# Minibinder rounds against alanyl-tRNA editing protein

The target is alanyl-tRNA editing protein, possibly one domain of it, and the binder is a 75-residue minibinder.

Target sequence: MKTKALYLDDSYATEGTGTAIFVEFTDMKVDQSIFYPTTFGEPNDTGKVIIDGKEYQIVDTIYDGEYIHLISMDTYPQTVVGKTVKQKIDWDKRYIHMRFRTALRIISGLAYAKWKVSCRVNETYDDRAWIDIEKPDITEDEINEIMAEANDVVKKDLDVRFRYIGLEDFNRSEDLKKMSIHDAYDEDRIRIMSIEGLPDQPEFGVNVKKTGEVGQINYKTTKLKGKISNRVNITLQ

Starting design: MERIELSSLEDPLFRNYRVTIERGDKNPKGYYVYYVEIRRRSTGEVLFRYPIFLRDPSERELRRHARSVLEALER

This is the structural model for those sequences.
Amino acid sequence: MKTKALYLDDSYATEGTGTAIFVEFTDMKVDQSIFYPTTFGEPNDTGKVIIDGKEYQIVDTIYDGEYIHLISMDTYPQTVVGKTVKQKIDWDKRYIHMRFRTALRIISGLAYAKWKVSCRVNETYDDRAWIDIEKPDITEDEINEIMAEANDVVKKDLDVRFRYIGLEDFNRSEDLKKMSIHDAYDEDRIRIMSIEGLPDQPEFGVNVKKTGEVGQINYKTTKLKGKISNRVNITLQ
Amino acid sequence: MERIELSSLEDPLFRNYRVTIERGDKNPKGYYVYYVEIRRRSTGEVLFRYPIFLRDPSERELRRHARSVLEALER
Repeated sequence: MKTKALYLDDSYATEGTGTAIFVEFTDMKVDQSIFYPTTFGEPNDTGKVIIDGKEYQIVDTIYDGEYIHLISMDTYPQTVVGKTVKQKIDWDKRYIHMRFRTALRIISGLAYAKWKVSCRVNETYDDRAWIDIEKPDITEDEINEIMAEANDVVKKDLDVRFRYIGLEDFNRSEDLKKMSIHDAYDEDRIRIMSIEGLPDQPEFGVNVKKTGEVGQINYKTTKLKGKISNRVNITLQ
Repeated sequence: MERIELSSLEDPLFRNYRVTIERGDKNPKGYYVYYVEIRRRSTGEVLFRYPIFLRDPSERELRRHARSVLEALER
């Protein structure tokens, strides 16, 4: 990523700065961003930027494979190119998204530890999320068990830690590849999330620092044609 | 280049706006480019024009992006 992801330096930071490198109508590319972009079923940050004392409301944040784009309610004048972009995110959205993302990673880590299955399909919203546990013929009792274990991880208030590994080391690990929600990586290094007692897993998004911050995970299951669905719908207390 | 219109009779946010999307080519990083245009239906005014980049084609993700913008307009 050529845009520096300031949100990976400190996920709890609500402000940052960058430089406008390109604008067209409501679209602006930046060299540094505190805004998290929409990626793979995960919601973006919104908020505002200030350029030359003028405030722009940011309504969408996009990643193009190189740069982060900040989509404004208002048109950007060409004169902002090269100017400092002061950035301020909507913290309540950032924090609830981090809580959901960490909840889903706890569930996926437990599913892999228990059954060696993936949870590659999931989605997070502002007030709910869902995750598909890719275990054939999963039972309601198995869902109840894993969800109880997920809430035990939350109660233990464990550290959520990150490290980087090389792409070659990632590609040698069948465990990390099977846990990945992406089929391919085009980065020189892979970010790895660690929680005590859970398998390591790739994590490109922002998470809470301690599992207790996730809060109580409430869940619902559904039946499709008389069978329990592998999709678990969650909300957070 | 394929052009689609995102609409939903079930979602009132789309009632006042026309959201059209043109699918472009993959970029060098393997993302599909979708050029989004949002117009106010009553006047035809272009309110937003910007690209969306998706690793895999997904109407659900396109709707998520459009919805983020439409919710801000209705605020």

The structures and binding effects described here are computed, and however plausible they look, none has been measured.

1. Four changes were made together to the starting design, the first reference: Y to Q at position 50, R to Q at 55, V to K at 69 and A to T at 72. On strand 4, the binder's Y50 had packed on the target's I62 and I71, while R55, in a loop, had formed a salt bridge with the target's D186. On helix 1, V69 and A72 had both packed on the target's V59. The variant ranked far lower, and the reference stayed. Its placement was too uncertain for contacts to be read. Polar groups facing greasy target residues may have hurt, but the changes cannot be separated.

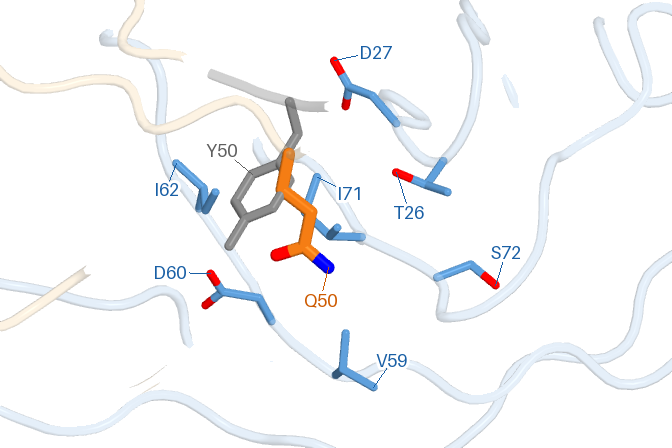
Close-up of Y50Q near the target's V59, D60, I62 and I71, with the old side chain gray, the new one orange and the target's residues blue. In every panel, a dashed line is a polar contact in that particular model; a bond that most other predictions lack is treated as absent in the text.

2. The single change was R to K at position 55, the loop residue whose salt bridge reached the target's D186. This variant ranked higher and became the reference. K55 held no steady contact with the target in this model. Elsewhere, the binder's R60 gained packing on the target's W130, and H65 lost its packing on D60. These contacts do not explain the gain; what can be said is that the positive charge was kept near an acidic residue.

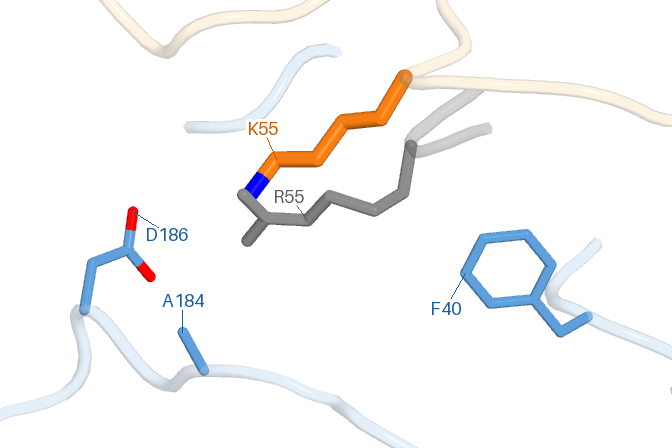
Close-up of R55K with the target's F40, A184 and D186.

3. Four changes came together: K to R at position 26, R to Q at 49, E to I at 61 and R to M at 64. K26, on strand 2, had no steady target contact, and R49, on strand 4, only grazed the target's T26. On helix 1, E61 packed on the target's F40. R64 packed on T38, E42, P43 and E123, with a salt bridge to E123 and an H-bond to the backbone of T124. The variant outperformed the reference in silico and replaced it. I61 still packed on F40, and M64 gave up its polar bonds but packed on T38, G41, E42, P43 and E123. Hydrophobic side chains probably suited this patch, though the credit is shared among four changes.

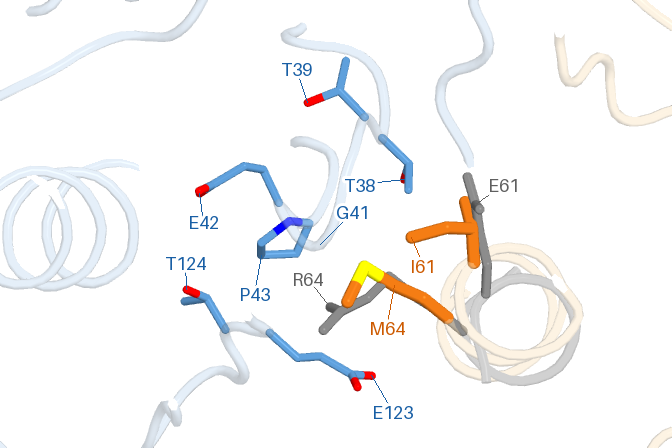
Close-up of R64M and E61I with the target's T38, G41, E42, P43 and E123.

4. This round combined F to Y at position 48, M to T at 64, S to F at 68 and L to P at 73. F48, on strand 4, packed on the target's T26, I71, S72 and M73. On helix 1, M64 covered T38 to P43 and E123, S68 made H-bonds to N44 and to the backbone of V59, and L73 packed on M73. The variant was expected to be a much weaker binder, so the reference stayed. The model gave no dependable placement. Proline tends to disrupt helices, which may have contributed, but no single change can be blamed.

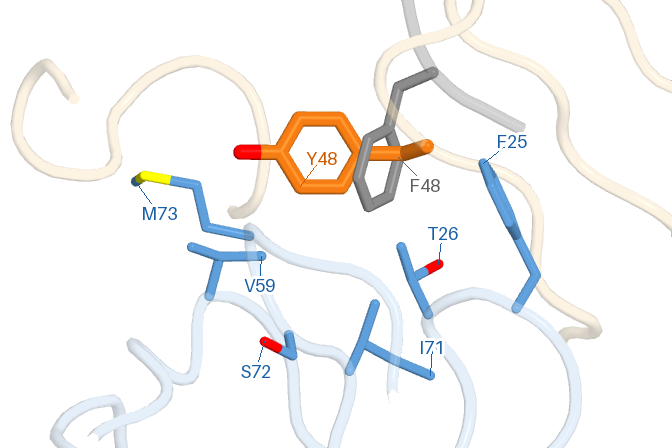
Close-up of F48Y with the target's T26, V59, I71, S72 and M73.

5. The changes were K to G at position 29, F to A at 48, F to R at 53 and S to D at 68. The binder's K29, in a loop, packed on the target's G65 and E66, and F53, on strand 4, packed on D64 and H69. F48 and S68 had the contacts described in round 4. The variant ranked far lower, leaving the reference in place. Again its position on the target was unreliable. Losing two aromatic side chains at once probably removed much of the packing, although the other two changes may also have mattered.

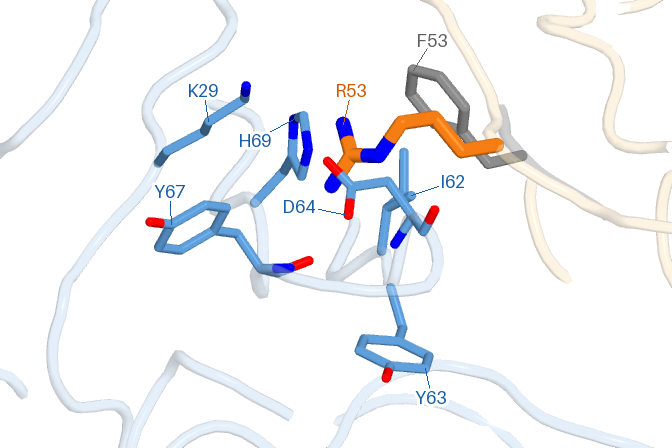
Close-up of F53R, the variant laid onto the earlier design's pose, with the target's I62, D64 and H69.

6. Y to S at position 50 was tried alone. In the reference, this strand 4 tyrosine packed on the target's D60, I62 and I71 and made an H-bond to D60. The change underperformed by a wide margin in silico, and the reference was kept. S50 only brushed T26 and I71. Nearby, F48 lost its packing on T26, and M64 lost P43 and E123, while Q49 gained a backbone H-bond to T26. The likely reason is size: serine is too small to replace the tyrosine's packing.

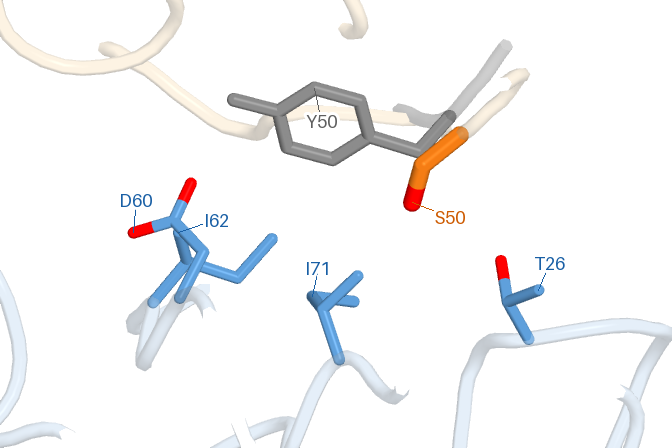
Close-up of Y50S with the target's T26, D60, I62 and I71.

7. Four changes were combined: Q to K at position 49, P to Y at 51, R to S at 60 and M to K at 64. On strand 4, Q49 grazed the target's T26, and P51 lay near D27 and I62. On helix 1, R60 packed on E123 and W130 with a salt bridge to E123, while M64 packed across T38 to P43 and E123. The variant ranked level with the reference, which stayed. Y51 gained H-bonds to E24 and D27, S60 kept an H-bond to E123, and K64 formed a salt bridge with E123 but packed only on G41. New polar contacts may have offset lost packing.

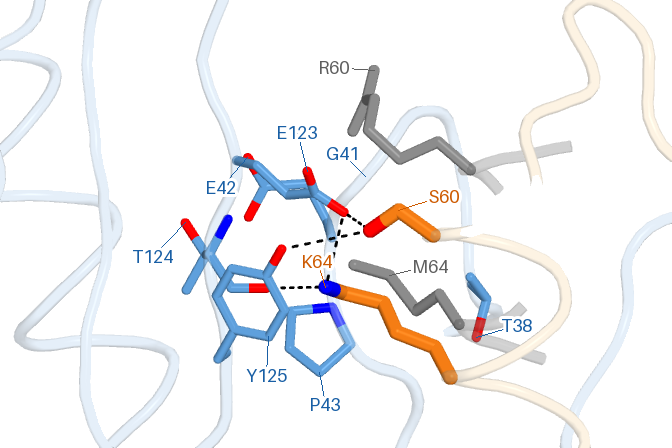
Close-up of M64K and R60S with the target's T38, G41, P43, E123 and T124.

8. K to R at position 55 restored the starting residue in this loop. In the reference, K55 formed a salt bridge with the target's D186. The variant showed no real difference in predicted binding, and the reference stayed. R55 kept the salt bridge and added an H-bond to the backbone of A184. Since both residues are positively charged, either probably serves beside D186.

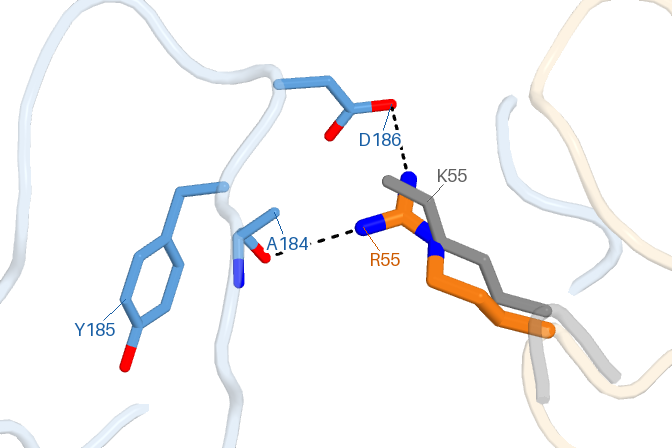
Close-up of K55R with the target's A184, Y185 and D186.

9. S to D at position 58 altered a loop residue that had no steady contact with the target. The result was a tie, so the reference was retained. D58 made no steady contact either, which fits a position that plays little direct part in the interface.

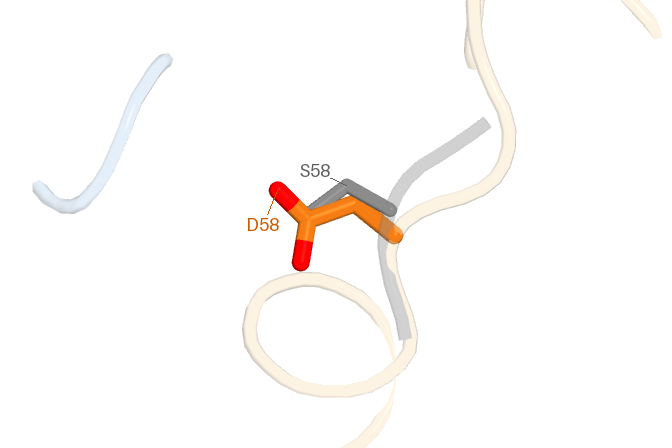
Close-up of S58D, with no target residue close enough to be drawn.

10. M to R at position 64 was tested alone. This helix 1 methionine packed on the target's T38, G41, E42, P43 and E123. The variant ranked far lower, and the reference stayed. R64 made a salt bridge with E123 and an H-bond to the backbone of T124, but packed only on T38 and P43. The whole pose also moved, and the binder's N27 and K29 lost their contacts with D64, G65 and E66. Lost packing may be part of the reason, yet K64 in round 7 made a similar trade without such a drop, so charge alone does not account for it.

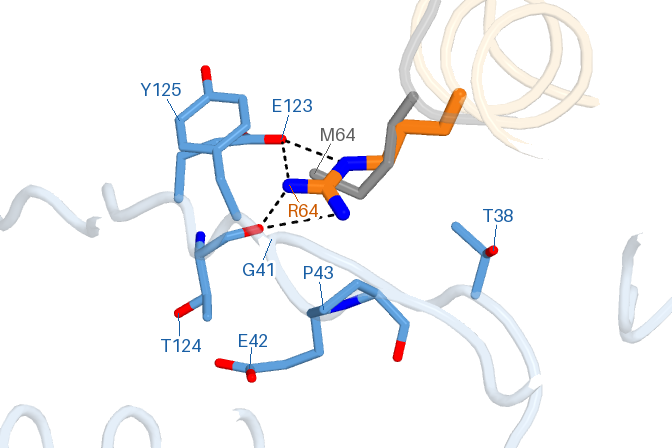
Close-up of M64R with the target's T38, G41, E42, P43, E123 and T124.

11. V to L at position 46 swapped one hydrophobic loop residue for a slightly larger one. V46 had no steady target contact. Predicted binding was essentially unchanged, and the reference stayed. L46 did not reach the target either, so there was little at the interface for the change to affect.

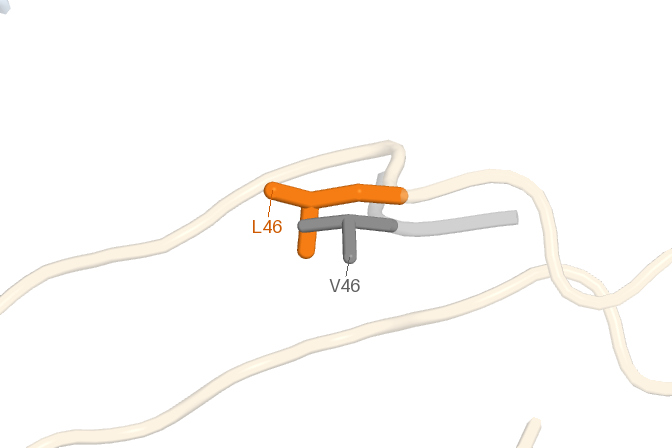
Close-up of V46L, with no target residue close enough to be drawn.

12. V to R at position 33 placed a charge on strand 3, where the valine had no steady target contact. The variant came out even with the reference, which was kept. R33 formed a new salt bridge with the target's E24. The opposite charges match, but the extra contact brought no predicted gain.

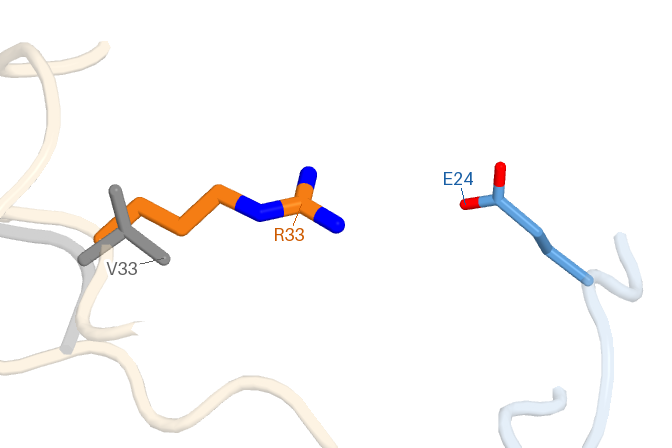
Close-up of V33R with the target's E24.

13. Y to Q at position 31 removed a strand 3 tyrosine that packed on the target's Y63, D64 and G65. The variant was expected to bind about as well as the reference, which stayed. Q31 packed on D64 and made H-bonds to its side chain and backbone. N27 lost its own H-bond to the D64 backbone, while K29 gained a salt bridge with E66. Polar contacts probably made up for the lost aromatic packing.

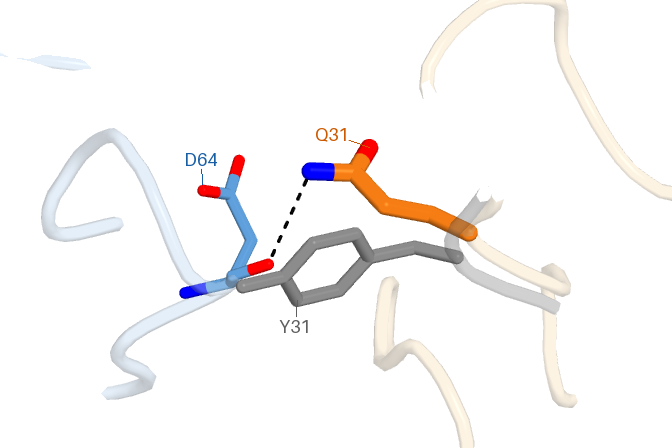
Close-up of Y31Q, the old binder laid onto the new pose, with the target's D64.

14. H to D at position 65 changed a helix 1 residue that packed on the target's T38, D60 and I62 and made an H-bond to D60. Neither design ranked clearly ahead, so the reference stayed. D65 made an H-bond to T38 but sat close to D60, a like charge, and Y50 lost its contacts with D60. Gains elsewhere, including I52 on I62 and V69 on D60, may have balanced this.

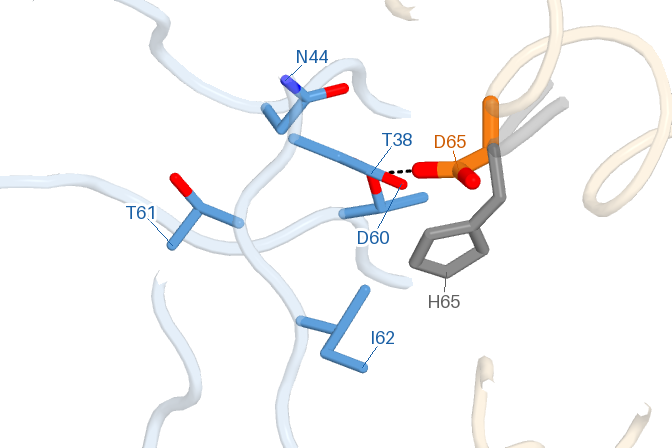
Close-up of H65D with the target's T38, N44, D60 and I62.

15. The four changes were F to S at position 48, Q to S at 49, S to H at 68 and E to K at 71. F48 and S68 had the same contacts as in round 4, and Q49 grazed the target's T26. E71, on helix 1, formed a salt bridge with K93 but lay close to the like-charged D126. The variant was predicted to bind far more weakly, and the reference stayed. S48 and S49 lost steady contact, H68 bonded to N44 and D60, and K71 switched its salt bridge to D126. The pose shifted as well. Loss of the F48 packing is a plausible cause, but not an isolated one.

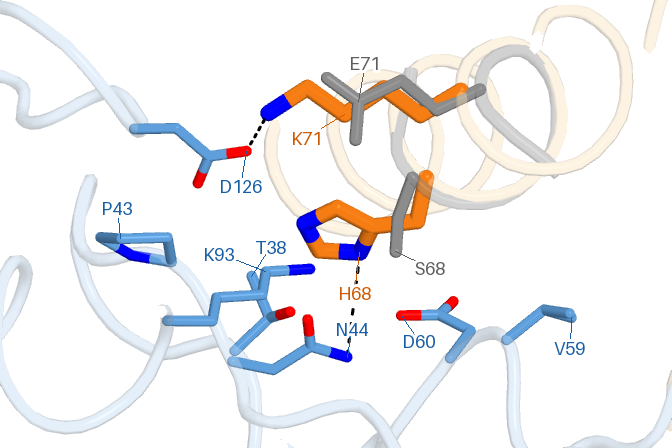
Close-up of S68H and E71K with the target's N44, V59, D60, K93 and D126.

16. K to Q at position 29 was made alone, in the loop where the lysine packed on the target's G65 and E66. The variant ranked far below the reference, which stayed. Q29 packed on the same two residues, so the listed contacts do not explain the drop. Loss of the positive charge beside acidic E66 is a possible reason.

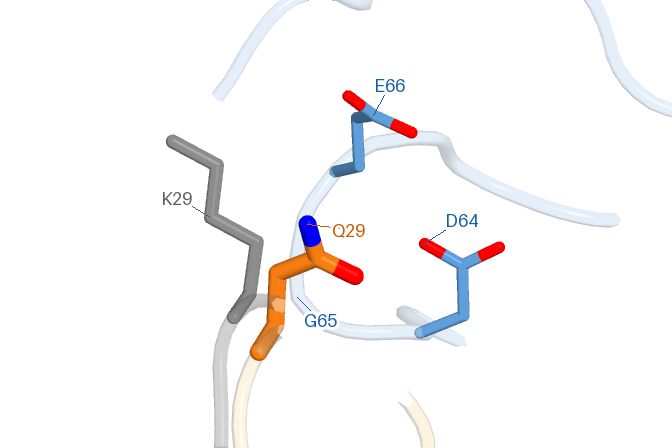
Close-up of K29Q with the target's D64, G65 and E66.

17. F to A at position 53 cut back the strand 4 phenylalanine that packed on the target's D64 and H69. In silico, the variant fell far behind, and the reference was kept. No trustworthy placement emerged. Alanine has no aromatic ring and is much smaller, so lost packing is the likely reason.

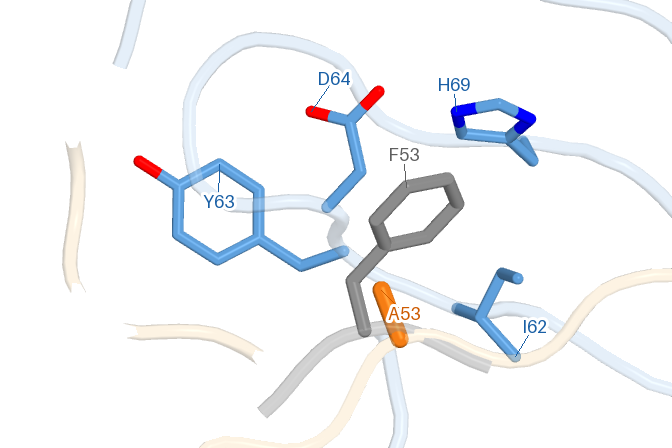
Close-up of F53A with the target's I62, Y63, D64 and H69.

18. S to H at position 68 was tested alone. This helix 1 serine made H-bonds to the target's N44 and to the backbone of V59. The variant was expected to be a far weaker binder, and the reference stayed. H68 kept the bond to N44 but lost the one to V59, and M64 lost its packing on P43. The larger side chain probably fitted poorly in a place that serine filled.

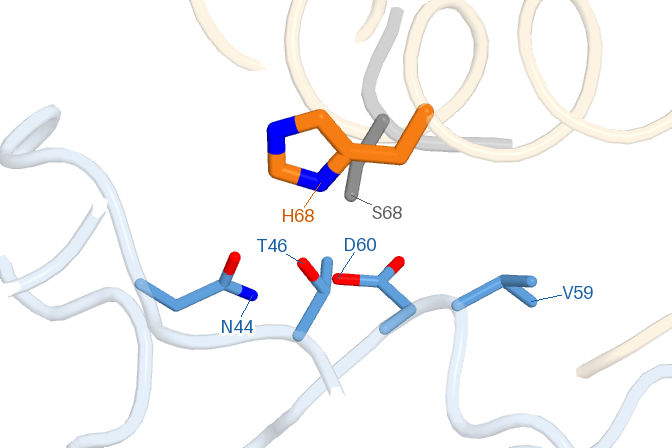
Close-up of S68H with the target's N44, T46, V59 and D60.

The best design overall was the round 3 variant, which carries R55K, K26R, R49Q, E61I and R64M and ranked far higher than the starting design.

Final design: MERIELSSLEDPLFRNYRVTIERGDRNPKGYYVYYVEIRRRSTGEVLFQYPIFLKDPSERILRMHARSVLEALER

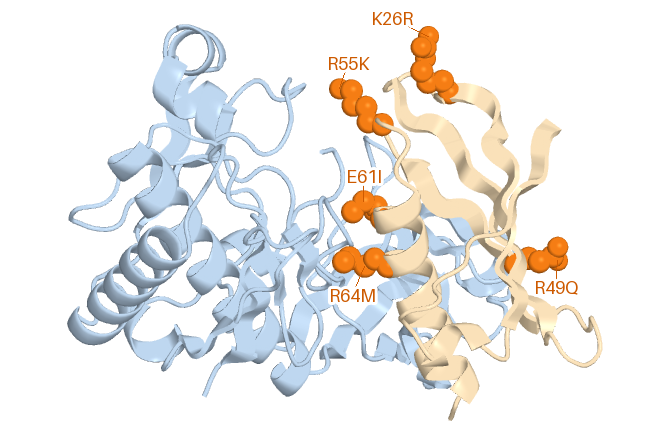
The whole final complex, with the target pale blue, the binder pale orange and the side chains that differ from the start shown as orange spheres.

## What this target wants from a binder

The predictions favor an aromatic strand 4 on the binder. Y50 should stay large and aromatic against the target's D60, I62 and I71, and F53 should stay aromatic beside D64 and H69; shrinking either one alone was costly. F48 probably needs to stay phenylalanine against T26, I71 and M73, though it was only ever changed alongside other residues.

On helix 1, position 68 favors a small serine that can bond to N44 and the V59 backbone; every replacement ranked far lower, including histidine on its own. Methionine is preferred to arginine at 64, while lysine was tolerated there in one combination. Isoleucine at 61 suits F40, but its own share of the gain is unknown.

Charge matters at the edges. Lysine is favored at 29, near E66, and either lysine or arginine serves at 55, near D186. Positions 31 and 65 accepted polar replacements, and 33, 46 and 58 had little effect. What to avoid, on these predictions, is trimming the strand 4 aromatics, enlarging S68, or counting on a new salt bridge to repay lost packing.